# An antibody Fv against the response regulatory domain of histidine kinase M

The target is the response regulatory domain of hybrid signal transduction histidine kinase M from Dictyostelium discoideum.

Target sequence: NILLVEDNLVNAKIAMTVLRKHNFRVELSKNGQLAMERIKQSHSSFDLILMDIHMPVMDGITCSKLTRKFETEHGLKHLPIIALTADATTGHKNLCLEAGCNEFMSKPLDYALLISLLKKLV

Starting Fv, with each chain numbered sequentially: VH: EVQLVESGGGLVQPGGSLRLSCAASGFTFSDRFMTWVRQAPGKGLEWVSVIDFDDVTNYADSVKGRFTISRHNSKNTLFLQMNSLRAEDTAVYYCARAMGSGGFDVWGQGTTVTVSS VL: DIQMTQSPSSLSASVGDRVTITCRASQSIKLFLNWYQQKPGKAPKLLIFASSNLQTGAPSRFSGSGSGTDFTLTISSLQPEDFATYYCQQGYDPQPYTFGQGTKLEIK

The two are predicted to dock like this:
């Protein structure tokens, strides 16, 4: 069961279609704030988070930081977070990792690579 | 330059108290999770406690109720108040900066606590 | 608690050797595995975080791999300054975070 955090509805639909074809259950949150609300409600129901970094309202860096805060405060096991970003610079990658992301993937997504990574993490 | 410097260790009798301090510099202290990790003589590493950037805390079961982690953000200082000390609390105590994903990316030099009669 | 078991407990190797240290978790920790180097009398130093990410400033001869329960730290060509004890640590369950027992690496 995957939480997809993505504000672009075309990208979200493509990702959800591919993931569902490979037998993943996927729930969409359209921004970081909606994602945080769902995480606080049902953290244990998710196995992994796909986190788009560039989003309105609350970006993926902030959402990742707040997820780790919530987990630590409540003694919860950490959900894997894969950052999805068009910015592949070393500095940006380090920011994602420092915020609590475990891996990152460059956009446009290589779905074969994504599926392979997801099978290792769930 | 990122630095963490611990102080306040020493020799104390069982049942006694000590307060450890950790002075931080070179980063925005108020934005980071901070932690204490200890290492008994000749032994491995043991996590002790963590404090988040909103002063919410968590503790290893072995120290719960006896140790209190706290921070003073305007002074860039982390503290560990250790009460009801036991011989098994004897260790080098490290202040460390936590990563959001559960690692510890910056460590101080450590301060030694010896609990003995 | 998640138990972390390192293998071997100690080893001796020559400069230039490829060295492999393993770490096994008692349950899946997904990718939440960190590696540290500790020299005698010094604090631990983070080498690898989240299984395979090299920490800034760590030498490129160090690499990490694995997921789930089995993880590996590799030194591709051992250098004299790599004499140290190496610890793995799971960052998956924060209550409590746990460390392996350590692997002492001695240079022949």

All structures and effects on binding are computed rather than measured, and reflect how a structure prediction model judges the interface.

## Round 1: L:glutamine 55 to glutamate

L:Gln55, in CDR-L2, has no stable contact with the target (H: marks the heavy chain and L: the light chain; target residues have no prefix). Glutamate is predicted to be tolerated, without benefit, and the baseline stands. The new residue also makes no lasting contact, so its charge probably lacks a partner. Some contacts lapse elsewhere, including that of L:Phe32 with Arg68, at no evident cost.

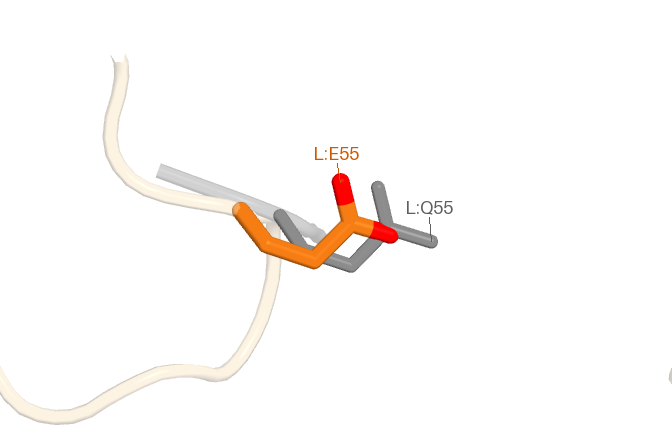
L:Glutamine 55 to glutamate, with the old side chain gray and the new one orange; target residues, blue in the close-ups, are too distant to appear here. Each close-up shows one of several predicted models, with close polar atoms joined by dashes; only those that persist from model to model count as bonds in the text.

## Round 2: H:phenylalanine 33 to valine

H:Phe33, in CDR-H1, rests against Lys69 and Thr72 on a target helix. The swap is predicted to weaken binding greatly, and phenylalanine stays. The complex can no longer be modelled with confidence. A short, branched valine probably cannot cover the surface that the ring reaches.

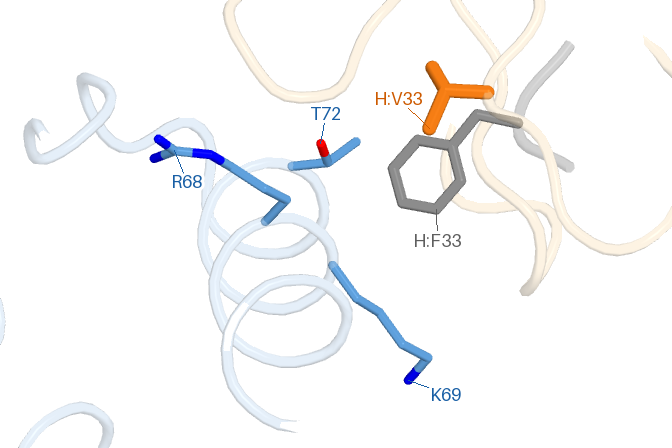
H:Phenylalanine 33 to valine, with target Arg68, Lys69 and Thr72.

## Round 3: H:aspartate 52 to alanine and H:aspartate 54 to glutamate

Both CDR-H2 aspartates form salt bridges with Lys69, and H:Asp52 also lies against the like-charged Glu73. The pair of swaps is superior by the score and becomes the baseline.

H:Ala52 makes no stable contact, while H:Glu54 keeps a salt bridge to Lys69. Nearby, H:Phe53 gains Lys65 and H:Val56 gains Lys69, although H:Phe33 loses Thr72. The loop plausibly benefits from shedding repulsion while retaining a partner for the lysine, but neither swap is tested alone.

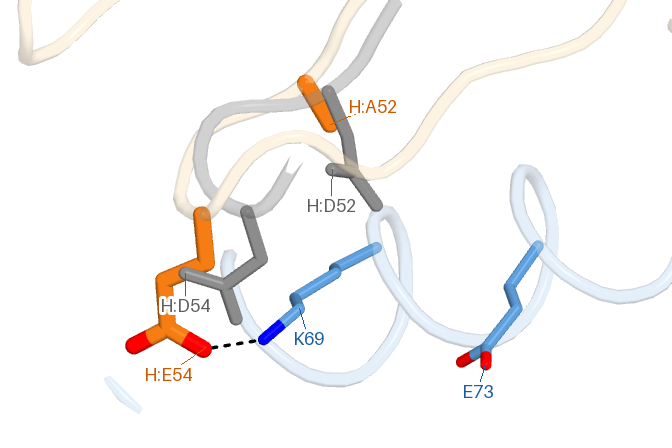
H:Aspartate 52 to alanine and H:aspartate 54 to glutamate, with target Lys69 and Glu73.

## Round 4: H:methionine 99 to threonine and L:leucine 31 to isoleucine

H:Met99, in CDR-H3, has no lasting hold on the target, whereas L:Leu31, in CDR-L1, touches Leu121. Together the swaps are predicted to strengthen binding, and both carry forward.

H:Thr99 grazes the stretch from Leu97 to Gly100, and L:Ile31 keeps Leu121 while adding Asn102. Side chains that branch close to the backbone may fit these surfaces better, though either swap could account for the gain.

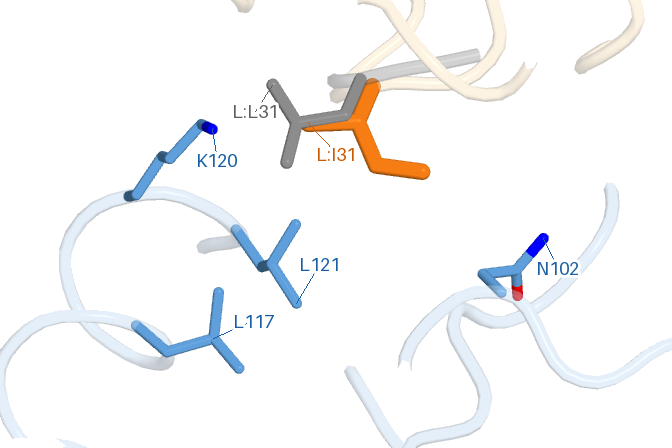
L:Leucine 31 to isoleucine, with target Asn102, Leu117, Lys120 and Leu121.

## Round 5: H:glycine 103 to threonine

H:Gly103 lies in CDR-H3 without a stable target contact. Threonine is predicted to be advantageous and joins the baseline. It makes no stable contact either, so the contacts do not explain the result. Replacing a flexible glycine might steady the loop.

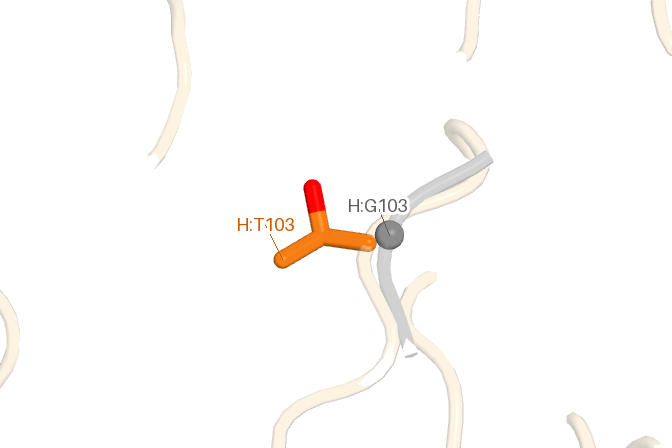
H:Glycine 103 to threonine, with no target residue near enough to draw.

## Round 6: H:alanine 52 to tyrosine and H:glutamate 54 to aspartate

In the current baseline, H:Ala52 sits against Thr72 and H:Glu54 pairs with Lys69. The double swap is inferior by the score, and neither change is kept.

H:Tyr52 leans on Lys69, H:Asp54 loses the salt bridge, and H:Phe53 leaves Lys65 and Leu66. Aspartate 54 reaches Lys69 in the starting design, so its shortness alone is an unlikely explanation. The bulky tyrosine may displace the loop or obstruct the lysine.

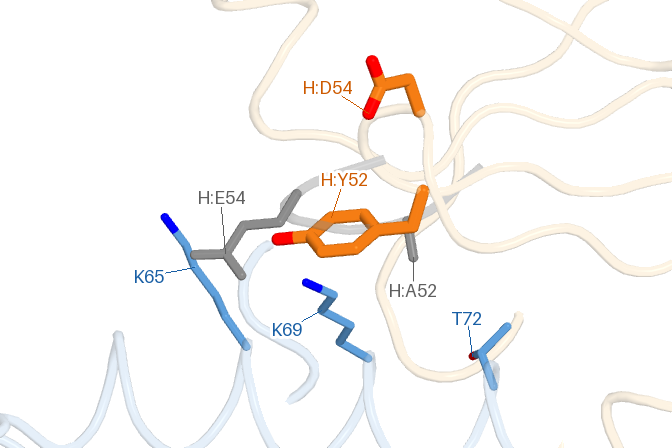
H:Alanine 52 to tyrosine and H:glutamate 54 to aspartate, with target Lys65, Lys69 and Thr72.

## Round 7: L:serine 51 to alanine

L:Ser51, in CDR-L2, does not engage the target. The swap leaves predicted binding essentially unchanged, and the baseline keeps serine. Alanine is equally uninvolved, suggesting that the hydroxyl matters little to recognition.

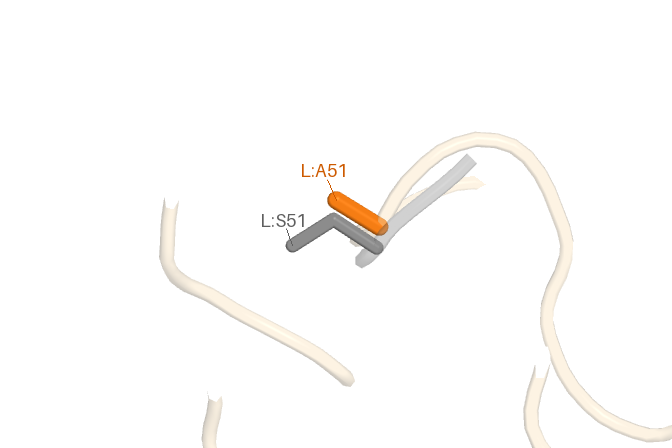
L:Serine 51 to alanine, with no target residue in drawing range.

## Round 8: L:tyrosine 92 to asparagine

L:Tyr92, in CDR-L3, lies against Lys77 and His78 in a target loop, and its backbone hydrogen-bonds to that of His78. Asparagine is predicted to be damaging, so tyrosine remains.

L:Asn92 preserves the backbone bond and adds another hydrogen bond to the His78 backbone, but loses the packing. L:Lys30 shifts its bond from Asp47 to His78, and L:Gln27 finds Lys77. These polar contacts apparently fail to replace the surface that tyrosine covers.

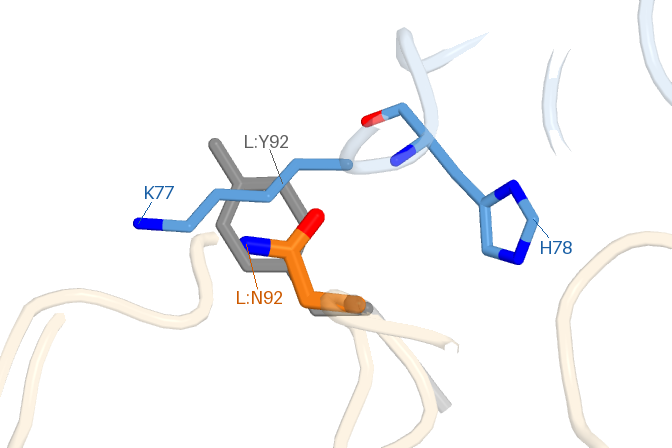
L:Tyrosine 92 to asparagine, with target Lys77 and His78.

## Round 9: H:arginine 32 to histidine and L:tyrosine 92 to threonine

H:Arg32, in CDR-H1, forms a salt bridge with Glu98, while L:Tyr92 covers Lys77 and His78. By the score this combination is far inferior, and the baseline holds.

H:His32 still touches Glu98 but, shorter and mostly uncharged, makes no salt bridge. L:Thr92 retains only the backbone bond. H:Phe53 also loses Leu66 and Lys69, and L:Phe32 loses His78. Lost charge pairing and lost packing probably both contribute, in unknown shares.

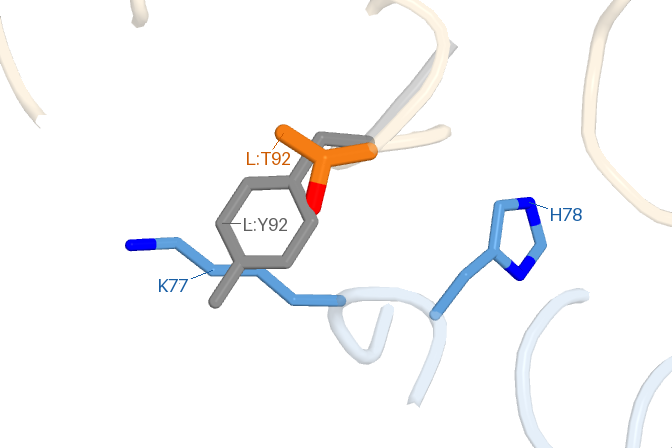
L:Tyrosine 92 to threonine, with target Lys77 and His78.

## Round 10: L:proline 96 to serine

L:Pro96 sits in CDR-L3 with no steady contact of its own. Serine is predicted to strengthen binding, giving a new baseline.

L:Ser96 stays off the target, but L:Pro94 gains Thr72, L:Gln95 bonds to the Gly75 backbone, and L:Phe32 picks up Leu79. H:Ser101 gives up a hydrogen bond to Asn102. Releasing proline's backbone constraint may let the neighboring residues settle closer to the target.

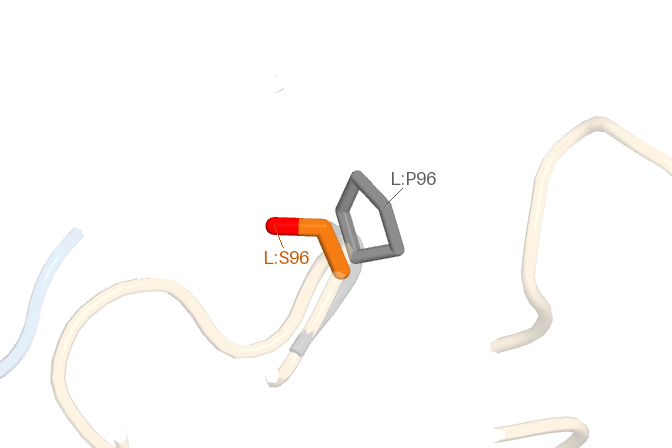
L:Proline 96 to serine, with no target residue close enough to show.

## Round 11: L:tyrosine 92 to arginine

L:Tyr92 still packs against Lys77 and His78 and holds the His78 backbone. Arginine is predicted to be tolerated, with no clear advantage, and is not adopted.

L:Arg92 keeps the backbone bond, adds a further bond to the His78 backbone, and packs along Lys77. Asparagine makes similar bonds without that packing. This suggests that the position needs a side chain long enough to lie along the lysine, aromatic or otherwise.

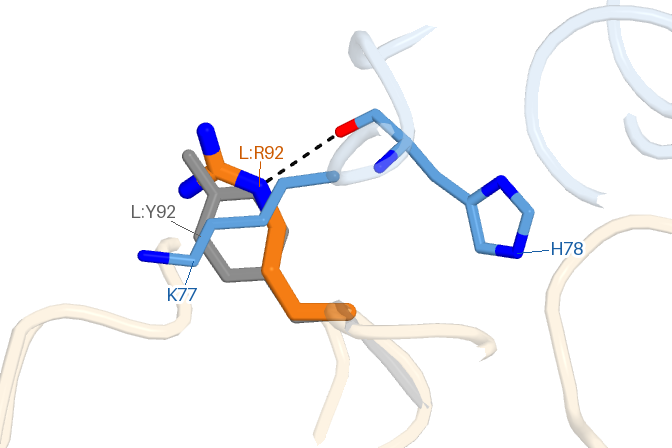
L:Tyrosine 92 to arginine, with target Lys77 and His78.

## Round 12: H:asparagine 58 to phenylalanine

H:Asn58, in CDR-H2, hydrogen-bonds to the backbone of Thr72 near the end of its helix. The swap is predicted to be severely damaging and is discarded. No reliable bound arrangement emerges. Phenylalanine cannot donate the side-chain hydrogen bond, and its ring may also crowd the site.

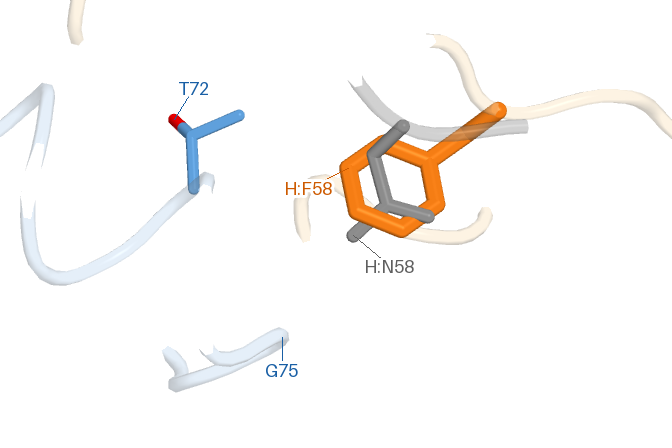
H:Asparagine 58 to phenylalanine, with target Thr72 and Gly75.

## Round 13: H:phenylalanine 33 to tyrosine and H:valine 56 to glutamine

H:Phe33 now rests on Arg68, and H:Val56 spans Lys69, Thr72 and Glu73. The pair is predicted to weaken binding, leaving the baseline in place.

H:Tyr33 touches Arg68 and Thr72 and bonds to the backbones of Arg68 and Lys69. However, H:Gln56 and H:Ala52 both lose Thr72, H:Phe53 loses Leu66, and H:Thr99 loses Leu97. The added polar groups may disturb close packing more than new hydrogen bonds repay, though neither swap can be blamed individually.

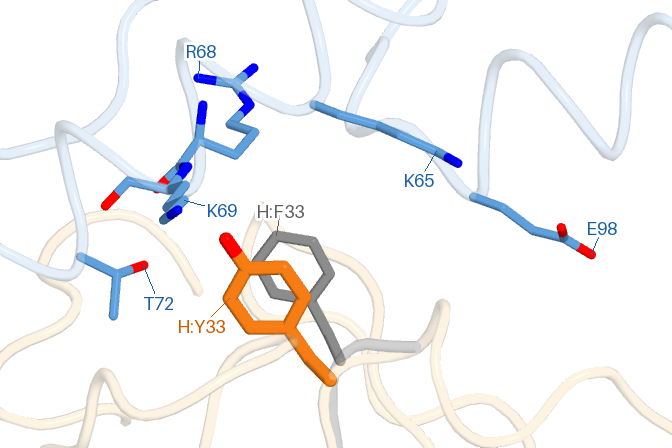
H:Phenylalanine 33 to tyrosine, with target Lys65, Arg68, Lys69, Thr72 and Glu98.

## Round 14: H:phenylalanine 53 to glutamine and L:tyrosine 97 to phenylalanine

H:Phe53, in CDR-H2, covers Lys65, Leu66 and Lys69, and L:Tyr97, in CDR-L3, hydrogen-bonds to His78. This variant is inferior by the score, so both original residues stay.

H:Gln53 only brushes the lysines, and L:Phe97, lacking the hydroxyl, only skims His78. H:Glu54 also loses its packing against Lys69. The decline could come from losing a ring suited to leucine and the lysines' hydrocarbon stems, from losing the hydrogen bond, or from both.

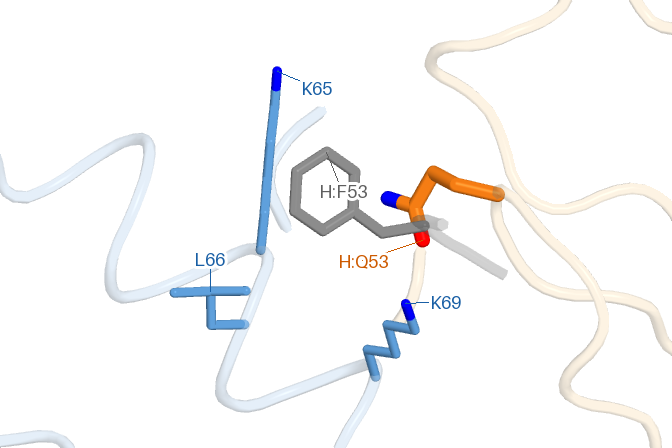
H:Phenylalanine 53 to glutamine, with target Lys65, Leu66 and Lys69.

## Round 15: H:glycine 100 to tyrosine

H:Gly100, in CDR-H3, makes a backbone-to-backbone hydrogen bond with Glu98. Tyrosine is predicted to weaken binding sharply, and glycine is retained.

H:Tyr100 keeps that bond and reaches Lys65, Arg68 and Ala99, yet H:Ala52 loses Thr72 and H:Phe53 loses Leu66. The ring may wedge CDR-H2 away from its helix, or strain a backbone shape that suits glycine.

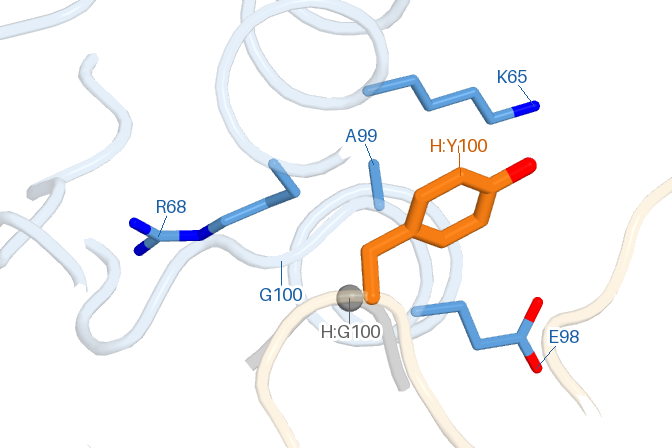
H:Glycine 100 to tyrosine, with target Lys65, Arg68, Glu98, Ala99 and Gly100.

## The final design

The best design is the baseline from round 10, carrying H:Ala52, H:Glu54, H:Thr99, H:Thr103, L:Ile31 and L:Ser96. It is far superior to the start by the score, and its interface is modelled with confidence.

Final sequence: VH: EVQLVESGGGLVQPGGSLRLSCAASGFTFSDRFMTWVRQAPGKGLEWVSVIAFEDVTNYADSVKGRFTISRHNSKNTLFLQMNSLRAEDTAVYYCARATGSGTFDVWGQGTTVTVSS VL: DIQMTQSPSSLSASVGDRVTITCRASQSIKIFLNWYQQKPGKAPKLLIFASSNLQTGAPSRFSGSGSGTDFTLTISSLQPEDFATYYCQQGYDPQSYTFGQGTKLEIK

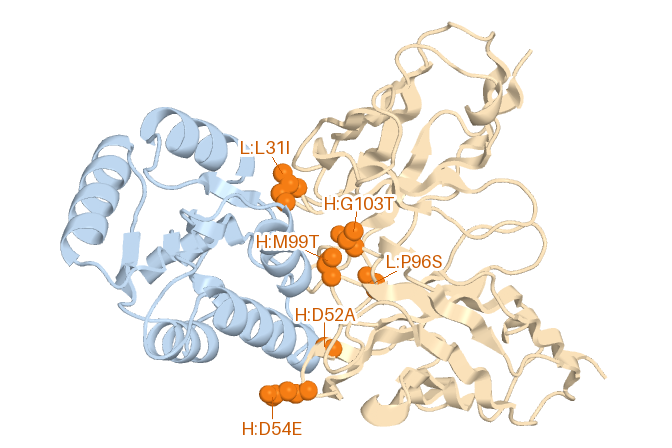
The whole final complex, with the target pale blue, the binder pale orange and side chains that differ from the start as orange spheres.

## What this target wants from a binder

Along the helix from Lys65 to Glu73, the predictions favor phenylalanine at H:33 and a small hydrogen-bond donor, asparagine, at H:58. The preferred combination around them has a small neutral residue at H:52, an aromatic at H:53, an acid facing Lys69 at H:54 and a compact nonpolar residue at H:56, although these are tested only in paired swaps.

Around Glu98, the favored design offers a positive charge from H:Arg32, light packing from H:Thr99 and a backbone bond from H:Gly100. At the Lys77–His78 loop, the predictions favor a long side chain at L:92, tyrosine or arginine, accompanied by the hydroxyl of L:Tyr97. L:Phe32 and L:Ile31 extend the modelled packing toward Pro80, Asn102 and Leu121. H:Thr103 and L:Ser96 are favored without steady contacts of their own, perhaps through loop shape.

The predictions disfavor shrinking H:33 or L:92 and placing large rings at H:58 or H:100. More tentatively, they disfavor bulk at H:52 or an acid there beside Glu73. Extra hydrogen bonds and new contacts appear to be a poor trade when they cost established packing.